# Side-chain swaps in an antibody Fv against ureidoglycolate lyase

The target is ureidoglycolate lyase (DAL3) from *Saccharomyces cerevisiae*: MVTVVAETLTKESFEEYGTIISPDEEISRMQNLEKGANQGTAIKLLQVSQVENKSTSKVPNWNLFRCFPQPHLNRVFTQGSNQAISHSIKVLEKHPCSTQTFVPMGRTSAEVAYLVVVAKEIGNKPDLSTLRAFTCLGNQAVTYGLGTWHAPMIVLGKEEHLDFSVLIYESLDPDRPEKDCVEEHYSDGDVCIII

The starting Fv, numbered sequentially along each chain: VH: QVQLVQSGAEVKKPGATVKISCKVSGYTFTDYYMHWVQQAPGKGLEWMGRINPNDGGTRYDPKFQGRVTITADTSTDTAYMELSSLRSEDTAVYYCARDRGWKYGWAFDIWGQGTLVTVSS VL: DIVMTQSPDSLAVSLGERATINCKSSQSVLFEDNNKNHLAWYQQKPGQPPKLLIYWASTKESGVPDRFSGSGSGTDFTLTISSLQAEDVAVYYCQQYWDFYTFGQGTKLEQL

This is the structural model for those sequences.
Amino acid sequence: MVTVVAETLTKESFEEYGTIISPDEEISRMQNLEKGANQGTAIKLLQVSQVENKSTSKVPNWNLFRCFPQPHLNRVFTQGSNQAISHSIKVLEKHPCSTQTFVPMGRTSAEVAYLVVVAKEIGNKPDLSTLRAFTCLGNQAVTYGLGTWHAPMIVLGKEEHLDFSVLIYESLDPDRPEKDCVEEHYSDGDVCIII
Amino acid sequence: QVQLVQSGAEVKKPGATVKISCKVSGYTFTDYYMHWVQQAPGKGLEWMGRINPNDGGTRYDPKFQGRVTITADTSTDTAYMELSSLRSEDTAVYYCARDRGWKYGWAFDIWGQGTLVTVSS
Amino acid sequence: DIVMTQSPDSLAVSLGERATINCKSSQSVLFEDNNKNHLAWYQQKPGQPPKLLIYWASTKESGVPDRFSGSGSGTDFTLTISSLQAEDVAVYYCQQYWDFYTFGQGTKLEQL
Repeated sequence: MVTVVAETLTKESFEEYGTIISPDEEISRMQNLEKGANQGTAIKLLQVSQVENKSTSKVPNWNLFRCFPQPHLNRVFTQGSNQAISHSIKVLEKHPCSTQTFVPMGRTSAEVAYLVVVAKEIGNKPDLSTLRAFTCLGNQAVTYGLGTWHAPMIVLGKEEHLDFSVLIYESLDPDRPEKDCVEEHYSDGDVCIII
Repeated sequence: QVQLVQSGAEVKKPGATVKISCKVSGYTFTDYYMHWVQQAPGKGLEWMGRINPNDGGTRYDPKFQGRVTITADTSTDTAYMELSSLRSEDTAVYYCARDRGWKYGWAFDIWGQGTLVTVSS
Repeated sequence: DIVMTQSPDSLAVSLGERATINCKSSQSVLFEDNNKNHLAWYQQKPGQPPKLLIYWASTKESGVPDRFSGSGSGTDFTLTISSLQAEDVAVYYCQQYWDFYTFGQGTKLEQL
């Protein structure tokens, strides 16, 4: 039985598992704000996330995920508050041949919109001693590192769904599905997140 | 005692269709993928496609897509390869071959004896 | 498509001497997750179907003589016959099975 408490998503806290696109965090670190792009109407930040491709495909897929909260998660959450809501993880998965980027669509920067659950690997399985969970705002995107174990996307909040634009390189080889995805399954109560 | 026995040699005219059989004995037909491989006279081996006899699922090399049809009849433990719109460059020996599956290395461990197809006007 | 290129195209070796055949893939055939190279070697004697020698780049098929060995990883692979026998005169093919199935053009091995 492993239980972890969800924490606030930040660049530093996530760096062992991948990269994130976190606009407010990036902007807050700048000493001088200069709108040098788009004829003076934009700030352009380069290389905020890393994508890797070890698949046999040379072209990535842009997939659309419409994700639905479970009933106990269909409520308002706040960053940094322990609401004592328990959520059981049934599956962790990894993509051995590609990073995977999830960009949420339809939530504001003020909303806690989804939960990311990640682990590092030991012996080709999730290392549950490294299991962490992060509450993510509606303007934050995550890129899972190559081979990072993660739960399927978990939606939080009162909205009926959250859409994600998802970037991944996929082999789509029906004979070798493990090129794209490897799964580890858990029984109820074995892996729990407190939000 | 594992055997893949192919149908006999055929002579065809351009534009015709050929259908080659590959009868299995000595193992459970539906447990292993069946592949088809072309070898033109004096040339190397070219993979054409494969079938999963358990569900009929096929995958083809793009070079042959649209002209090749691979099927399986589990009641007779026989795989078939049909090549349509034959051309003179399709003159070749055609092999069926069993693959071991992902657990055992995907290699083609058992091959049929080959079937010569001659396409001439 | 992953292109497989063998070298040399033909090779003559005296009985009892070492024969070496190289195979290069246009992209890696290694699945890093399980550390398996999706590479096989086949022998084809005149008038016969191919015979599997090596799979996973270095694993000998049952019944294959100890003089045959496979090595390499990623994009570069080698088949070695440590001491050539007369019965080893054949054409040898490498094959990748990482993405579809492609064969090298073949290497004809002859007795010098």

All structures and binding outcomes described here are computed predictions, not measurements.

## The CDR-L1 loop

The first mutant, VL His38Phe, is predicted to make little difference to binding. VL His38 only grazes target Arg176, and with phenylalanine the complex cannot be modelled reliably, so the contacts do not explain the tie. The starting design remains the parent sequence, the best so far and the basis for the next swap.

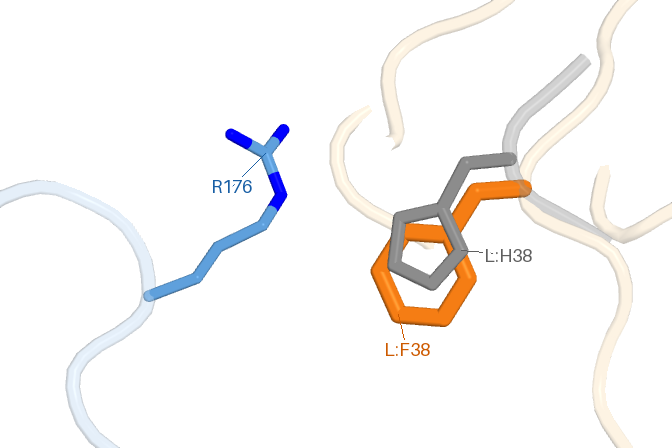
VL His38Phe beside target Arg176, with the old side chain in gray, the new one in orange and the target in blue. The close-ups each come from a single predicted structure, whose polar contacts are dashed; the text goes by what most predictions agree on, which may be fewer bonds.

With VL Asp33Ile, predicted binding weakens. VL Asp33 forms a salt bridge with target Lys94 and rests against target Pro96, though it also lies near the like charge of target Glu121. The mutant's placement is uncertain, but isoleucine cannot pair with lysine, which may account for the loss. Aspartate stays.

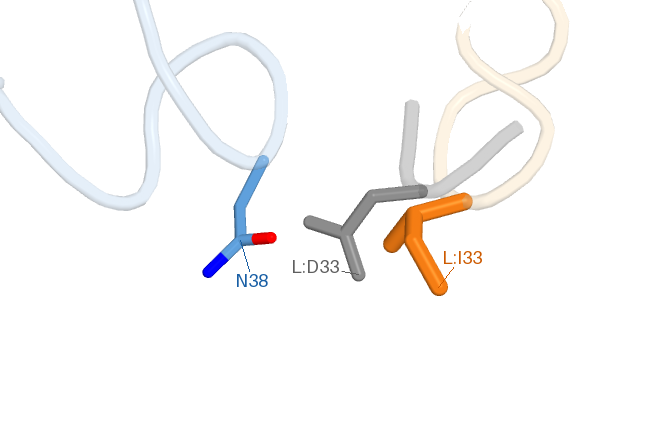
VL Asp33Ile with target Asn38, the old binder superimposed on the new pose.

Relative to the parent sequence, VL His38Trp is predicted to bind worse. No dependable structure emerges to compare with histidine's light touch on target Arg176. One inference is that the site tolerates a single ring but has too little room for an indole. The swap is dropped.

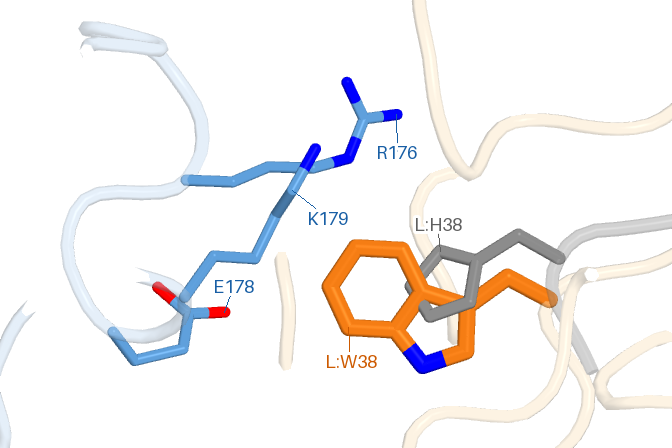
VL His38Trp with target Arg176, Glu178 and Lys179.

The predicted effect of VL His38Tyr is that binding goes up. Where histidine hardly reaches target Arg176, tyrosine lies against it and hydrogen-bonds to target Glu178. Since phenylalanine brings no gain, the hydroxyl is the likely cause. Elsewhere, VH Arg59 meets target Pro174 and VL Tyr101 hydrogen-bonds to target Asp175, while VL Phe31 leaves target Lys179 and VL Trp98 leaves target Cys97. This mutant becomes the parent sequence.

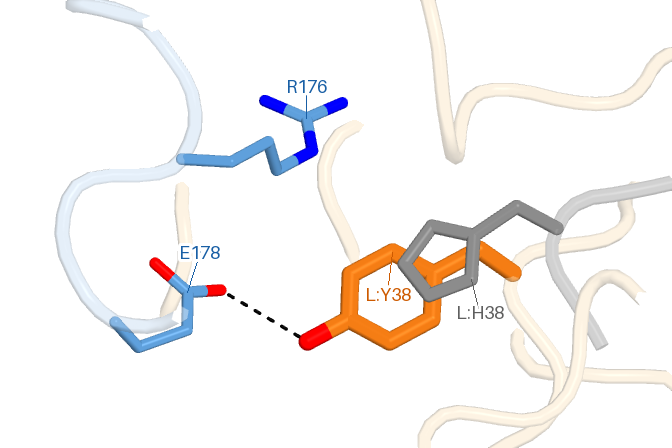
VL His38Tyr with target Arg176 and Glu178.

VL Phe31Lys, when placed in the parent sequence, shifts predicted binding sharply for the worse. The phenylalanine ring sits against target Pro96 and Glu178, whereas the lysine mutant finds no clear position. A flexible, charged chain is presumably a poor substitute for that flat surface, even beside a glutamate. The ring is kept.

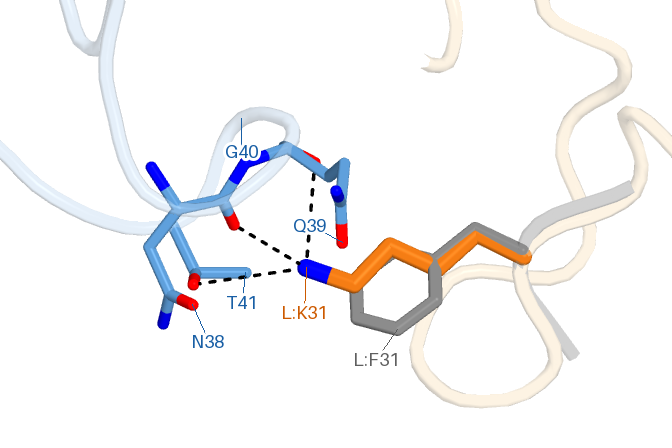
VL Phe31Lys with target Asn38, Gln39, Gly40 and Thr41, the old binder superimposed on the new pose.

For VL Asp33Asn, the prediction is greatly reduced binding. Asparagine preserves aspartate's shape but lacks the charge that pairs with target Lys94. Its own contacts are uncertain, yet this result and the isoleucine result together suggest that the salt bridge outweighs any repulsion from target Glu121. The parent sequence is unchanged.

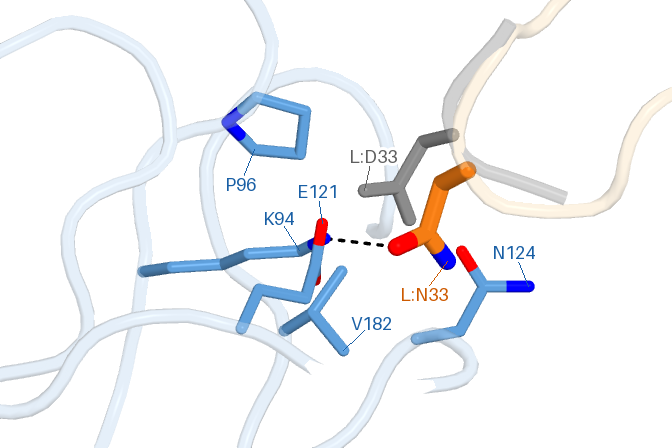
VL Asp33Asn with target Lys94, Pro96, Glu121, Asn124 and Val182.

## The VH loops and CDR-L1 along target Asp173 to Lys179

In short, VH Arg59His is predicted to give much weaker binding. The arginine makes salt bridges to target Asp173 and Asp175 and leans on target Pro174 between them. Histidine, shorter and mostly neutral, probably cannot engage both carboxylates, although there is no trustworthy model of the mutant to confirm this. Arginine is retained.

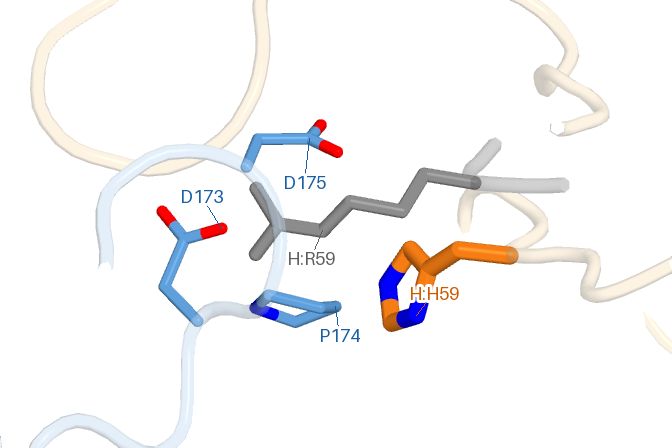
VH Arg59His with target Asp173, Pro174 and Asp175.

With VH Trp102Tyr and VL Phe31Tyr together, predicted binding improves slightly. VH Trp102 has no consistent contact, while its replacement rests on target Glu178. VL Tyr31 keeps the ring's contacts with target Pro96 and Glu178, adds target Cys97 and Lys179, and hydrogen-bonds to the backbone of target Glu178. VH Trp106 also gains a hydrogen bond to that glutamate, and VL Glu32 loses its salt bridge to target Lys54. Neither swap can be credited alone, and both enter the parent sequence.

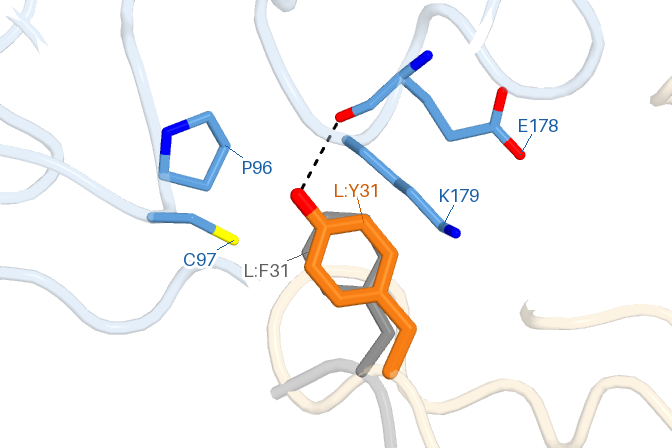
VL Phe31Tyr with target Pro96, Cys97, Glu178 and Lys179.

Compared with this parent sequence, the mutant carrying VH Arg50His and VL Tyr31Phe is expected to bind far worse. One swap removes an arginine that bridges to target Asp175, and the other removes the hydroxyl that bonds to the backbone of target Glu178. The complex is poorly defined, and the cost cannot be divided between the two. Neither is carried forward.

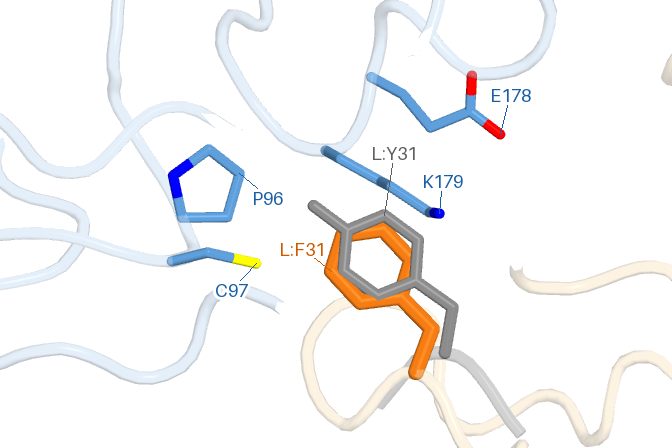
VL Tyr31Phe with target Pro96, Cys97, Glu178 and Lys179.

When VL Asp33Thr is combined with VL Tyr38Lys, expected binding goes down steeply. Threonine gives up the charge facing target Lys94. Lysine replaces a tyrosine that lies on target Arg176 and bonds to target Glu178, and it might repel that arginine. Either swap could be responsible, and the new contacts cannot be assigned with confidence. Both are discarded.

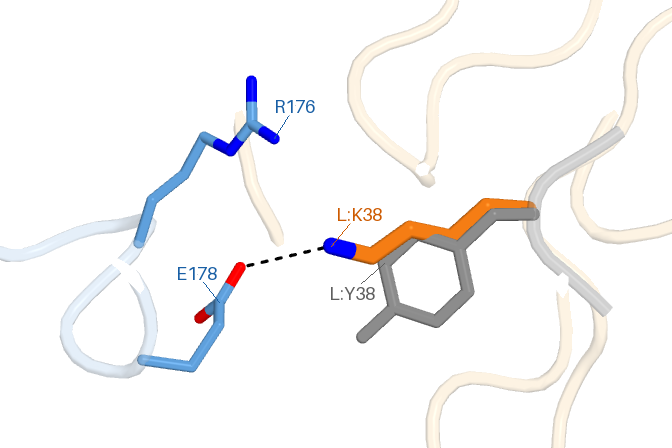
VL Tyr38Lys with target Arg176 and Glu178, the old binder superimposed on the new pose.

## CDR-H3, CDR-L3 and CDR-H1 around target Asp175 and Glu178

VH Trp106Tyr and VL Tyr101Trp, placed together in the parent sequence, shift predicted binding strongly for the better. VH Trp106 lies across target Asp175, Arg176 and Pro177 and hydrogen-bonds to target Glu178. Tyrosine keeps a bond to that glutamate, rests against it and target Arg176, and adds a hydrogen bond to the backbone of target Asp175.

VL Trp101 forfeits its predecessor's hydrogen bonds to target Asp175 and Arg176 but still presses against the aspartate, to which VH Tyr33 gains a hydrogen bond. The rings may fit this target loop better in their new arrangement, but the gain belongs to the pair. Both swaps are kept.

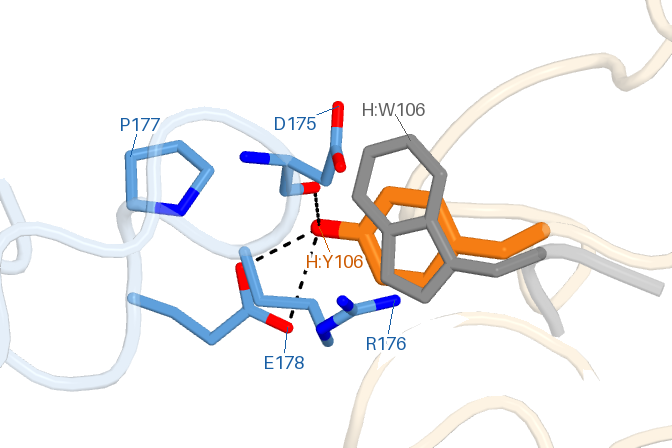
VH Trp106Tyr with target Asp175, Arg176, Pro177 and Glu178.

For VH Tyr33Val with VH Tyr106Asn, the prediction is essentially unchanged binding. Valine only brushes target Asp175, losing tyrosine's hydrogen bond and close packing. Asparagine keeps the bond to the backbone of target Asp175 but releases target Arg176 and Glu178.

Nearby, VH Tyr102 moves from target Glu178 to Pro177, and VH Asp99 approaches the like charge of target Asp175. Target Arg176 gains contact with VL Trp101 but loses a backbone hydrogen bond with VL Phe100. These contacts do not explain why so many losses cost so little. The parent sequence stands.

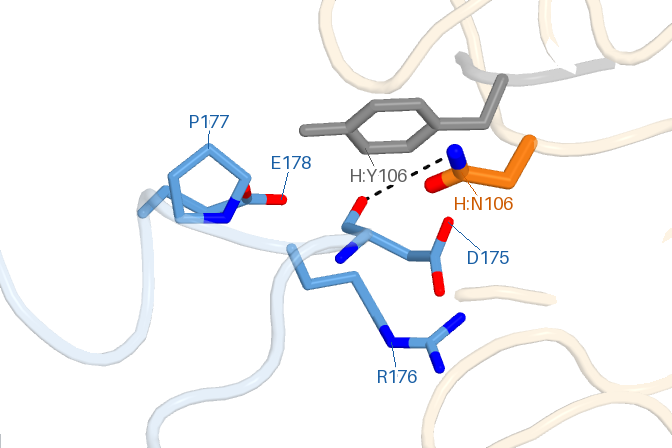
VH Tyr106Asn with target Asp175, Arg176, Pro177 and Glu178.

In brief, VH Tyr102Lys is predicted to worsen binding. Both side chains lie against target Glu178, so the contacts offer no clear cause. Lysine makes no salt bridge in the model, a reminder that neighboring opposite charges need not pair. Tyrosine stays.

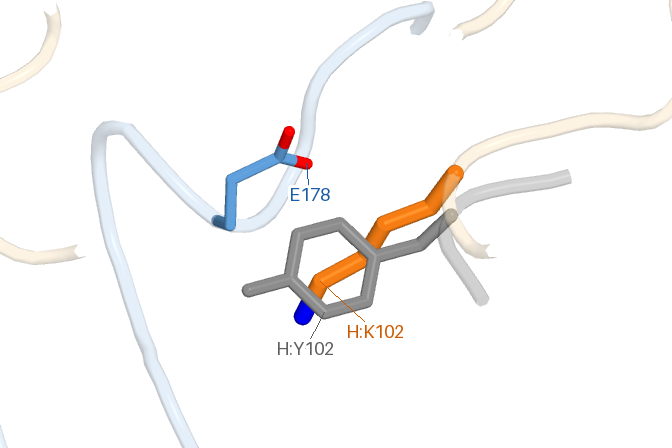
VH Tyr102Lys with target Glu178.

With VL Trp101Asp, modelled binding weakens. Tryptophan rests on target Asp175, whereas aspartate only skims target Arg176. VH Tyr33 also loses its hydrogen bond and packing with target Asp175, and VH Arg59 parts from target Pro174. A small acid in place of a large ring plausibly leaves this acidic loop unsupported and may repel it. The swap is not kept.

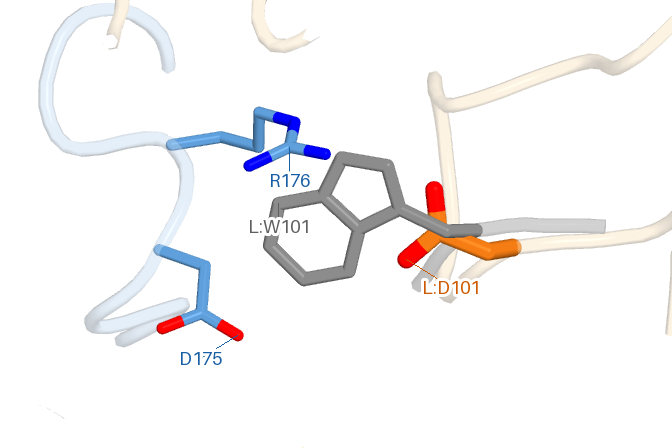
VL Trp101Asp with target Asp175 and Arg176.

## The interface as a whole

The best-ranked design carries VH Trp102Tyr, VH Trp106Tyr, VL Phe31Tyr, VL His38Tyr and VL Tyr101Trp. It is predicted to bind far better than the starting Fv, and its interface is modelled with confidence.

Its sequence is: VH: QVQLVQSGAEVKKPGATVKISCKVSGYTFTDYYMHWVQQAPGKGLEWMGRINPNDGGTRYDPKFQGRVTITADTSTDTAYMELSSLRSEDTAVYYCARDRGYKYGYAFDIWGQGTLVTVSS VL: DIVMTQSPDSLAVSLGERATINCKSSQSVLYEDNNKNYLAWYQQKPGQPPKLLIYWASTKESGVPDRFSGSGSGTDFTLTISSLQAEDVAVYYCQQYWDFWTFGQGTKLEQL

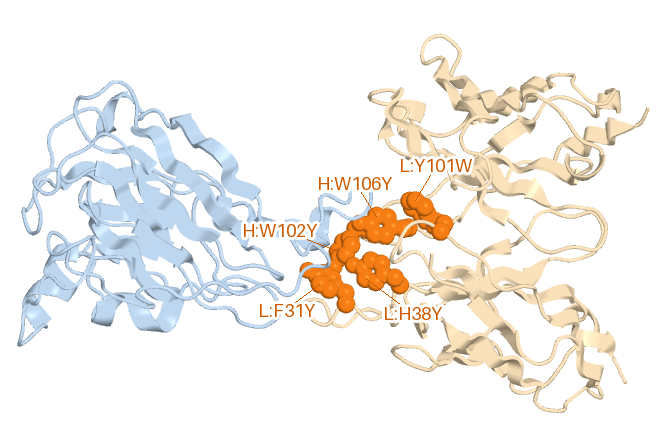
The whole final complex, with the target in pale blue, the binder in pale orange and side chains that differ from the start as orange spheres.

The predictions favor a binder that surrounds target Asp173 to Lys179 with complementary charges and hydrogen-bonding rings. Arginines at VH 50 and 59 meet the target's aspartates, with only VH 59 tested alone, while aspartate at VL 33 pairs with target Lys94. Around target Glu178, tyrosine is favored most clearly at VL 38, and slightly as a pair at VL 31 and VH 102. VH Tyr106 and VL Trp101 are favored together beside target Asp175, although smaller residues at VH 33 and 106 are tolerated in combination. CDR-L3 adds backbone hydrogen bonds with target Arg176 and Lys179.

The predictions argue against neutralizing VL Asp33, shortening VH Arg59 to histidine, enlarging VL 38 to tryptophan, or replacing the rings with lysine at VL 31 or VH 102 or with aspartate at VL 101.